# Shaping a minibinder for a Glycomyces DUF222 protein

An arginine stands out on a loop of the target, a DUF222 domain-containing protein from Glycomyces, beside helices that mix hydrophobic and charged side chains. Facing this site is a three-helix minibinder of 89 residues.

Target sequence: MVKDPLIRDLVAILLPLPGKLLPEADLEYFEECERTLEATYNAREELAEQMAETAETADTDPLLTAITEASRIIDAQEEQRRLLFAYAREHVRGRPYSFDALGRAAGKPASTVRSSIKQADIDAVAELLGRAARENATVSAEEAAFQNMRGLLDRLEHTGRKELLADGGAQLRPLLAGLHEEAVERVIARLRGDYAEVRPRPGSKLARILEDKVQE

Starting binder: MSDDDEIEELRMAIPHLAKIISDLLLAVGSGDPEALAALAFYMDRFGFPVGIDDPEERARVHRRFGEKILHLMFESNARLDELERRARR

This is the structural model for those sequences.
């Protein structure tokens, strides 16, 4: 147990105990409350140890450090709320949410919401949504390629290479959708017999996998 | 490793992974002796069993190997795309 009275007071402020129990609650409610209380005490002890270690290691004031961290969290949450406002006005599908609705949700006047949204917020949301779309497309393309590979291997047991190439490799392109066009063209070229030698970069991870491990 | 070095590594790796896929397809589809030898070599280097007599087990292992190589291609492709976007900023 950390014995510094300052740190003890700080963890009580930052991690308050749960509120009073409802008098008519059933056994399941009381058991959940007990688990929550125990978790809070454990979190208090962990936080107190972290605060004491940080203060000693960095020779800093734990109260001022806690205030700085609280301010950082507030700033981050305000930025997140601005991004949500920007999304609601400029990126949501269909009709934009009214400034009045956003103001009611945030506890702010509509005019405050309107003035808080900057072009940088709108652009940041566009970048985040674009990243998410690329991630989803990559996952979808890889899953489609797995299914196509499975089907292709099953067909190859019956028909052989000639049928795969009969239409200029058209059946092969869906297999590799979402990959760089150069990679797709190399698979097709190899199957046509137009193969050019390619090697991984010396010293690369792939080159090390392919190296002979004998002589140890 | 610099971003430029990693870009070059990925640009060289992706075509070789594509070659491995093509060798798998040729080996399974035609029994080409060069493709069969290459497939056996690659499967061994990636830690997959080789020399499987049971046709159903062999087909299952070939599928898993193909999926591993495709995963590496997609992973490399996504990383390369991210690095190239960073280079344009």
């Amino acid at each position: 147990m950390v014995k510094d009275p300052l740190i003890r007071d700080l963890v009580a402020i930052l991690l308050p105990l749960p509120g009073k129990l409802l008098p008519e609650a059933d056994l399941e409610y009381f058991e959940e409350c007990e688990r929550t209380l125990e978790a809070t005490y454990n979190a208090r002890e962990e936080l107190a140890e972290q605060m004491a270690e940080t203060a000693e290691t960095a020779d800093t004031d734990p109260l001022l450090t806690a205030i700085t961290e609280a301010s950082r969290i507030i700033d981050a949450q305000e930025e997140q709320r601005r991004l949500l406002f920007a999304y609601a006005r400029e990126h949501v599908r269909g009709r934009p949410y009214s400034f009045d609705a956003l103001g009611r949700a945030a506890g702010k006047p509509a005019s405050t919401v309107r003035s808080s949204i900057k072009q940088a917020d709108i652009d940041a949301v566009a970048e985040l949504l674009g990243r998410a779309a690329r991630e989803n497309a990559t996952v979808s393309a890889e899953e489609a390629a797995f299914q196509n590979m499975r089907g292709l291997l099953d067909r190859l047991e019956h028909t052989g290479r000639k049928e795969l190439l009969a239409d200029g490799g058209a059946q092969l392109r869906p297999l590799l959708a979402g990959l760089h066009e150069e990679a797709v063209e190399r698979v097709i070229a190899r199957l046509r017999g137009d193969y050019a030698e390619v090697r991984p970069r010396p010293g690369s991870k792939l080159a090390r996998i392919l190296e002979d491990k004998v002589q140890e | 490793m610099s971003d430029d070095d990693e870009i070059e590594e990925l640009r060289m790796a992706i075509p070789h992974l594509a070659k491995i896929i093509s060798d798998l397809l040729l080996a399974v589809g035609s029994g080409d002796p060069e493709a069969l030898a290459a497939l056996a070599f690659y499967m061994d280097r990636f830690g997959f069993p080789v020399g499987i007599d049971d046709p159903e087990e062999r087909a299952r292992v070939h599928r898993r190997f193909g999926e591993k190589i495709l995963h590496l291609m997609f992973e490399s492709n996504a990383r390369l795309d991210e690095l190239e976007r960073r280079a344009r900023r």

Every structure and outcome here comes from prediction rather than measurement. Each step is compared with the reference, the best design so far. Mutations are always in the binder, and residues numbered above 89 belong to the target.

## Step 1

Binder Glu67, in helix 3, rests against target Phe146 and forms a salt bridge with Arg150. What does serine in its place do?

The variant underperforms badly in silico, with no reliable pose. The acid may matter in this background because it offsets repulsion between binder Arg63 and Arg150.

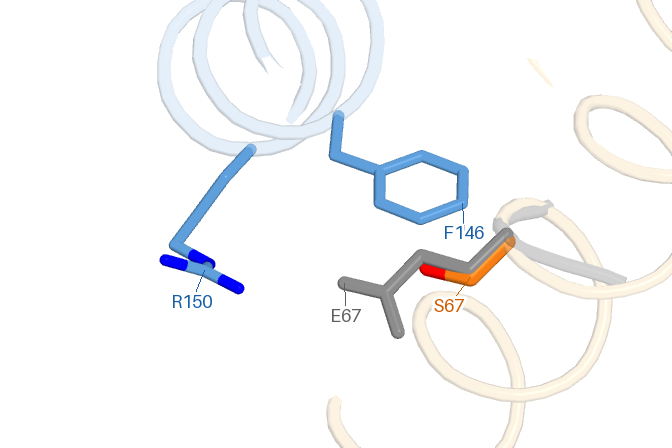
Serine (orange) in place of Glu67 (gray), overlaid on the reference pose beside target Phe146 and Arg150 (blue). Here and below, any dashes link polar atoms that lie close in one sampled model; a bond that most other predictions lack is treated as absent in the text.

## Step 2

Ala13, in helix 1, only grazes target Leu206. How does asparagine in its place fare?

It outperforms the start in silico and becomes the reference. Asn13 meets Pro200 and Leu206 and hydrogen-bonds to Ser204 and the Arg201 backbone, probably securing this loop.

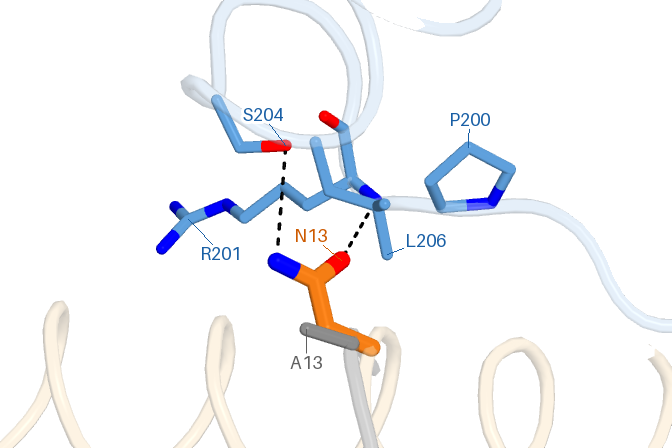
Asparagine in place of Ala13, with target Pro200, Arg201, Ser204 and Leu206.

## Step 3

Arg45, in helix 2, hydrogen-bonds to the target's Ile209 backbone and lies against Ile209, Leu210 and Lys213. What happens with methionine in its place?

A much weaker binder is expected, and its placement is uncertain. Methionine cannot donate that hydrogen bond, a likely cause.

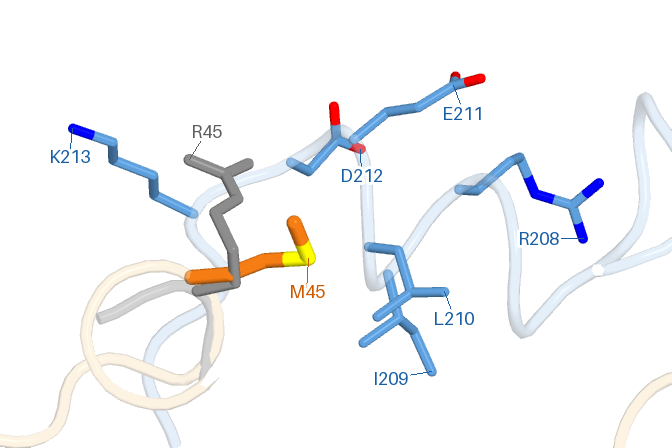
Methionine in place of Arg45, near target Ile209, Leu210 and Lys213.

## Step 4

Arg63, in helix 3, touches the similarly charged target Arg150. How does lysine in its place compare?

This variant is expected to be a stronger binder and is carried forward. Lys63 still touches Arg150 and gains a salt bridge with Asp154, which may improve the local charge balance.

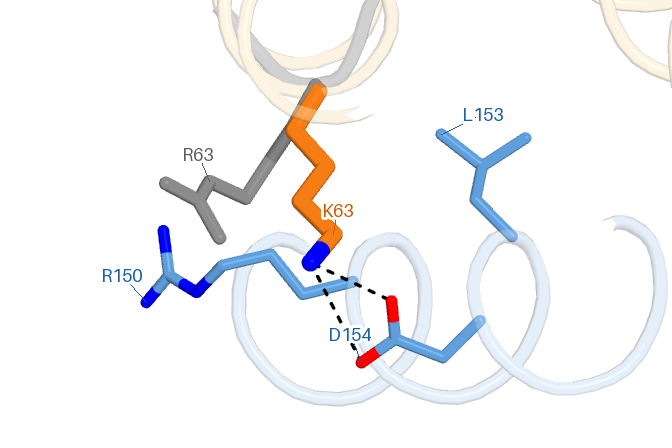
Lysine in place of Arg63, with target Arg150, Leu153 and Asp154.

## Step 5

Leu24, in helix 1, contacts target Leu153. What does phenylalanine in its place bring?

In silico, it underperforms by a wide margin. The ring reaches Met149 as well as Leu153, but binder Ile21, Val28 and Tyr42 lose contact with Met149, Leu156 and Leu210, respectively. Despite gains elsewhere, its bulk seems to disturb the fit.

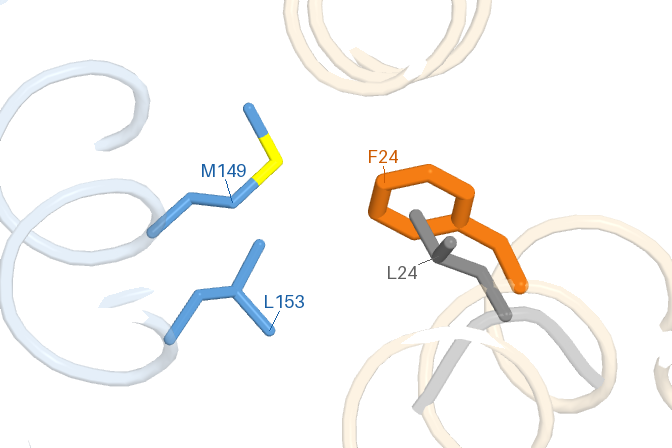
Phenylalanine in place of Leu24, with target Met149 and Leu153.

## Step 6

Leu80, in helix 3, leans on target His180. What follows from serine in its place?

Much weaker binding is predicted, and no dependable pose emerges. Small, polar serine may remove packing that supports the interface or the helix itself.

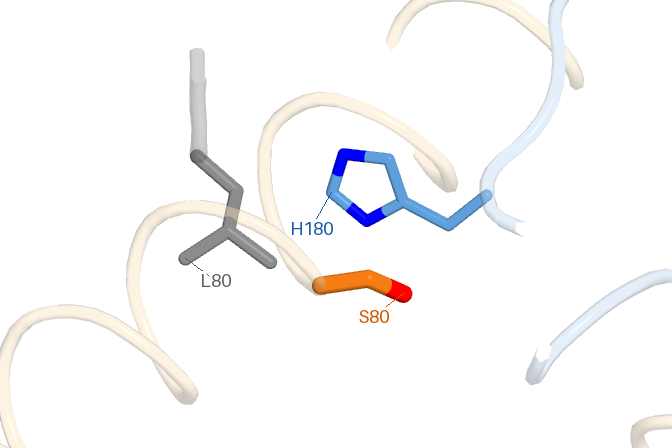
Serine in place of Leu80, overlaid on the reference pose beside target His180.

## Step 7

In helix 1, Asn13 hydrogen-bonds to the target's Arg201 loop, and Asp23 pairs with Arg190. What of histidine in place of Asn13 together with glutamine in place of Asp23?

The pair greatly underperforms in silico and cannot be placed reliably. Either disrupted hydrogen bonds or the missing charge could be responsible.

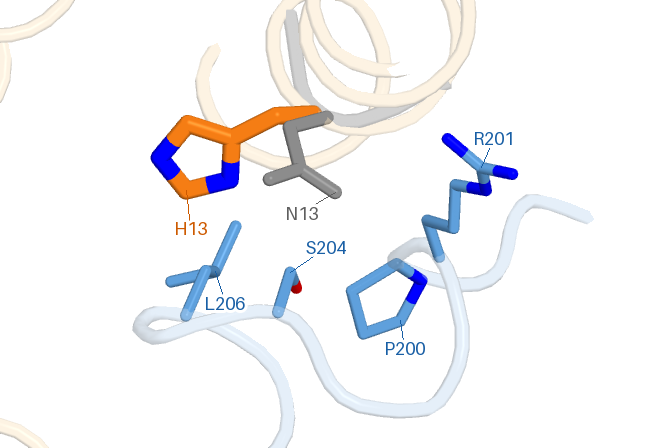
Histidine in place of Asn13, overlaid on the reference pose near target Pro200, Arg201, Ser204 and Leu206.

## Step 8

Pro15, in helix 1, sits against target Arg186 and Val198. How does isoleucine in its place do?

It is expected to be a far weaker binder. Ile15 keeps those neighbors and adds Glu182, but binder Asn13 loses Pro200 and Lys19 loses Val198. Replacing proline may change how the helix meets the loop.

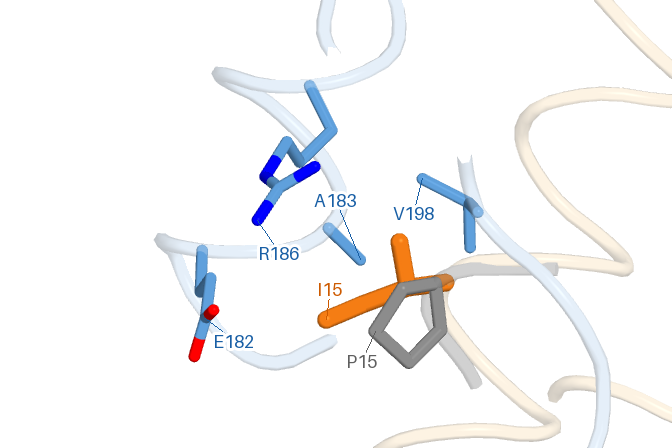
Isoleucine in place of Pro15, with target Glu182, Arg186 and Val198.

## Step 9

Ala35, in helix 2, has no lasting target contact, while Glu67 engages Phe146 and Arg150. What results from histidine in place of Ala35 plus serine in place of Glu67?

Together they far outperform the reference in silico, and both are kept. His35 reaches Tyr195, and Ser67 hydrogen-bonds to the Phe146 backbone. Binder Lys63 gains Phe146 but loses its bridge to Asp154.

Serine fares badly in step 1, so His35 may compensate, or Lys63 may make the acid dispensable. Neither mutation can be credited alone.

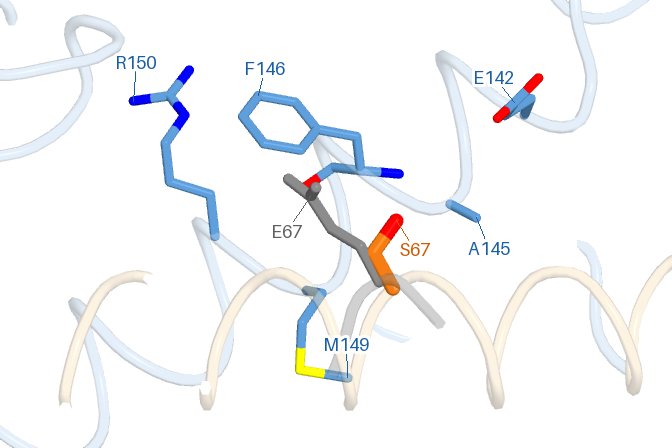
Serine in place of Glu67, near target Phe146, Met149 and Arg150.

## Step 10

Glu8, in helix 1, forms a salt bridge with target Arg201, and Arg45 hydrogen-bonds to the backbones of Ile209 and Glu211. What about alanine in place of Glu8 with glycine in place of Arg45?

The combination underperforms heavily in silico. Ala8 merely brushes Arg201, as Gly45 does Ile209. Both losses plausibly contribute, and glycine may also loosen helix 2.

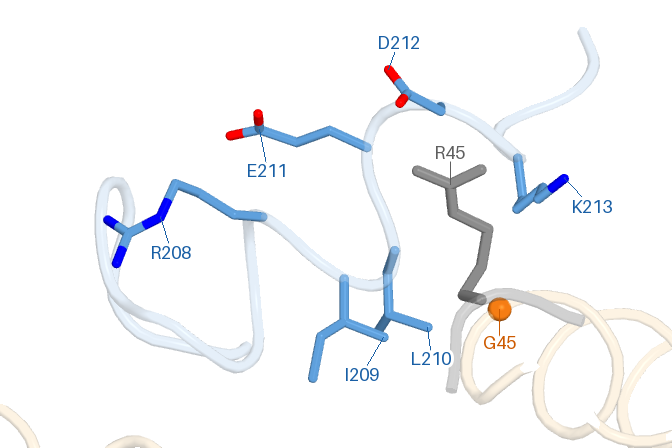
Glycine in place of Arg45, near target Ile209, Leu210 and Glu211.

## Step 11

What does tyrosine in place of Glu8, the partner of target Arg201, do on its own?

A far weaker binder is expected. Tyr8 finds no stable contact, the pose shifts, and contacts with Pro200 and Val198 are lost. The salt bridge probably helps position helix 1.

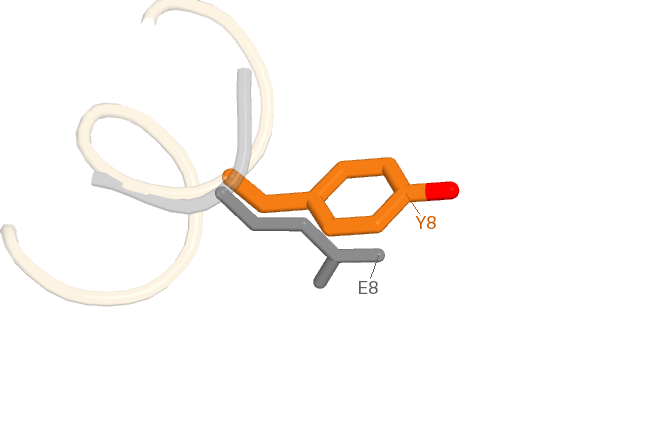
Tyrosine in place of Glu8, with the old binder overlaid on the new pose and no target residue near enough to draw.

## Step 12

Asn77, in helix 3, touches target His180. How does tyrosine in its place compare?

It underperforms sharply in silico. Tyr77 contacts His180 and Ala183, but the binder moves and helix 3 loses contacts with Phe146 and Asn148. The ring may be too large for the earlier arrangement.

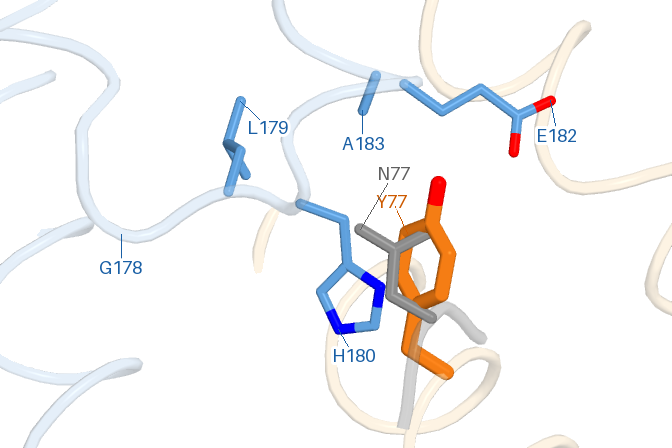
Tyrosine in place of Asn77, near target Leu179, His180 and Ala183.

## Step 13

In helix 1, Glu6 has no consistent target contact, whereas His16 hydrogen-bonds to the Val198 backbone amid Pro200, Leu206 and Leu210. What comes of tyrosine in place of Glu6 and tryptophan in place of His16?

Predicted binding is much weaker, with no trustworthy pose. Crowding by tryptophan is plausible, though its effect cannot be separated from tyrosine's.

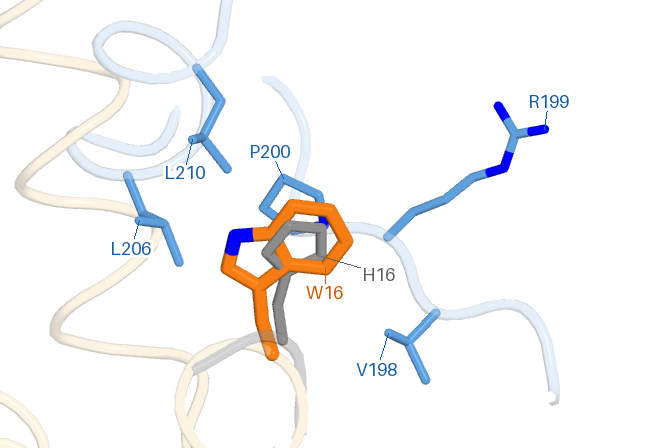
Tryptophan in place of His16, overlaid on the reference pose among target Val198, Pro200, Leu206 and Leu210.

## Step 14

Asp5, in helix 1, hydrogen-bonds through its backbone to target Arg201. What is the effect of glutamate in its place?

The two perform about equally in silico, so the reference stays. Glu5 keeps the bond, which presumably depends little on the side chain.

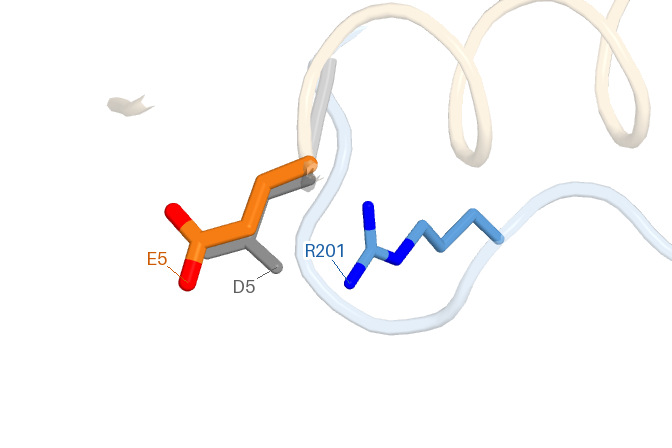
Glutamate in place of Asp5, with target Arg201.

## Step 15

Asn13 hydrogen-bonds to target Arg201 and Ser204, and Phe46, in helix 2, rests on Ile209. How do glutamine in place of Asn13 and tryptophan in place of Phe46 fare?

They underperform severely in silico, leaving the pose unresolved. Both side chains grow, and either might spoil a close fit.

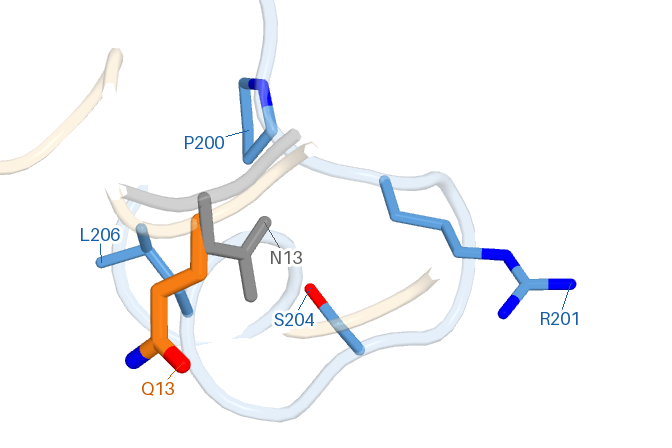
Glutamine in place of Asn13, overlaid on the reference pose near target Pro200, Arg201, Ser204 and Leu206.

## Step 16

Asp81, in helix 3, hydrogen-bonds to target His180. What happens with glutamine in its place?

The variant is expected to be a much weaker binder. Gln81 holds no steady contact, and helix 1 loses packing against Val198, Pro200 and Arg201. The His180 bond may help orient the whole binder.

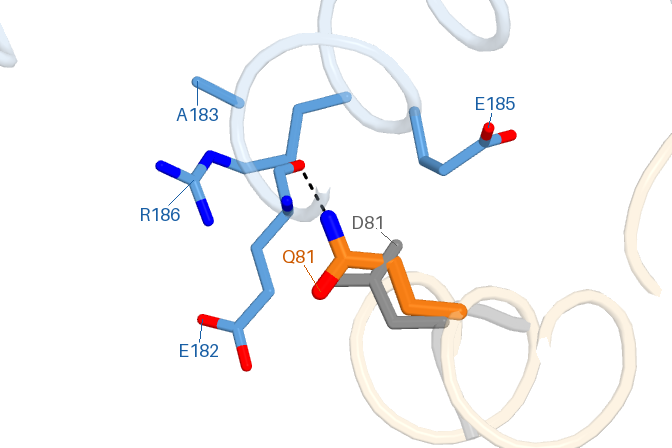
Glutamine in place of Asp81, with the old binder overlaid on the new pose near target Glu182, Ala183, Glu185 and Arg186.

## Step 17

Asp23 forms a salt bridge with target Arg190. How does asparagine in its place do?

It greatly underperforms in silico and yields no convincing pose. Asparagine is similar in size but neutral, which suggests that the charge matters.

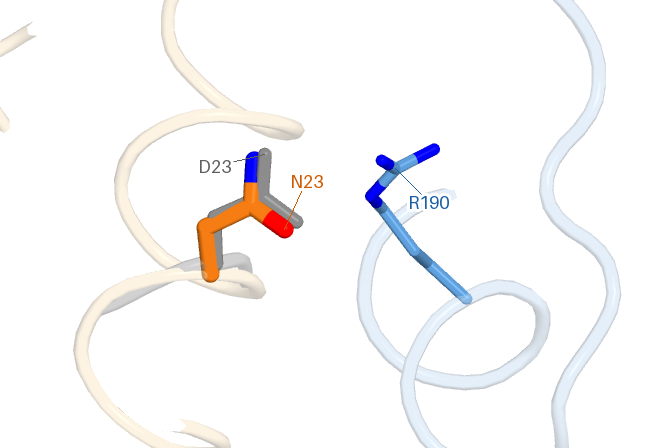
Asparagine in place of Asp23, overlaid on the reference pose beside target Arg190.

## What the target wants

The best design overall comes from step 9 and far outperforms the start in silico. It carries Asn13, His35, Lys63 and Ser67.

Final binder: MSDDDEIEELRMNIPHLAKIISDLLLAVGSGDPEHLAALAFYMDRFGFPVGIDDPEERARVHKRFGSKILHLMFESNARLDELERRARR

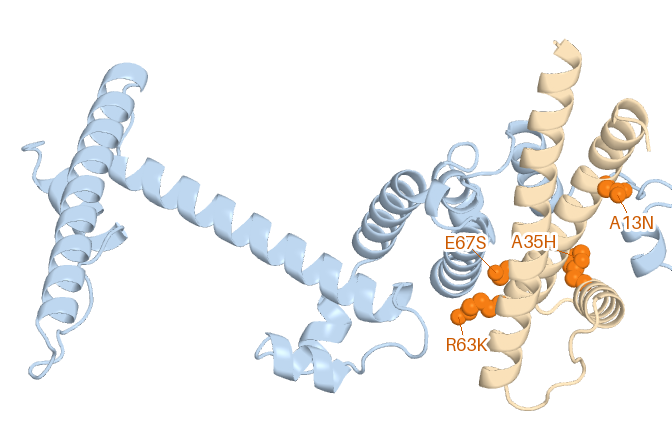
The final complex, with the target pale blue, the binder pale orange and side chains that differ from the start as orange spheres.

Along binder helix 1, the predictions favor acids at positions 8 and 23, facing target Arg201 and Arg190. They also favor Asn13 and His16 hydrogen-bonding to the target's loop, with proline at 15 and leucine at 24.

In helix 2, they favor Arg45 for bonding to the backbone around target Ile209. In helix 3, they prefer lysine to arginine at 63 and retain Asn77, Leu80 and Asp81 near target His180. Binder Leu70, Met73 and Phe74 cover the hydrophobic patch around Ala145 and Leu179, though none is varied here. His35 and Ser67 are supported only as a pair.

The predictions disfavor neutralizing the acids at 8 and 23, removing the hydrogen-bonding groups at 45 or altering Asp81, and adding bulk at 15, 24 or 77, where a new local contact comes with losses elsewhere.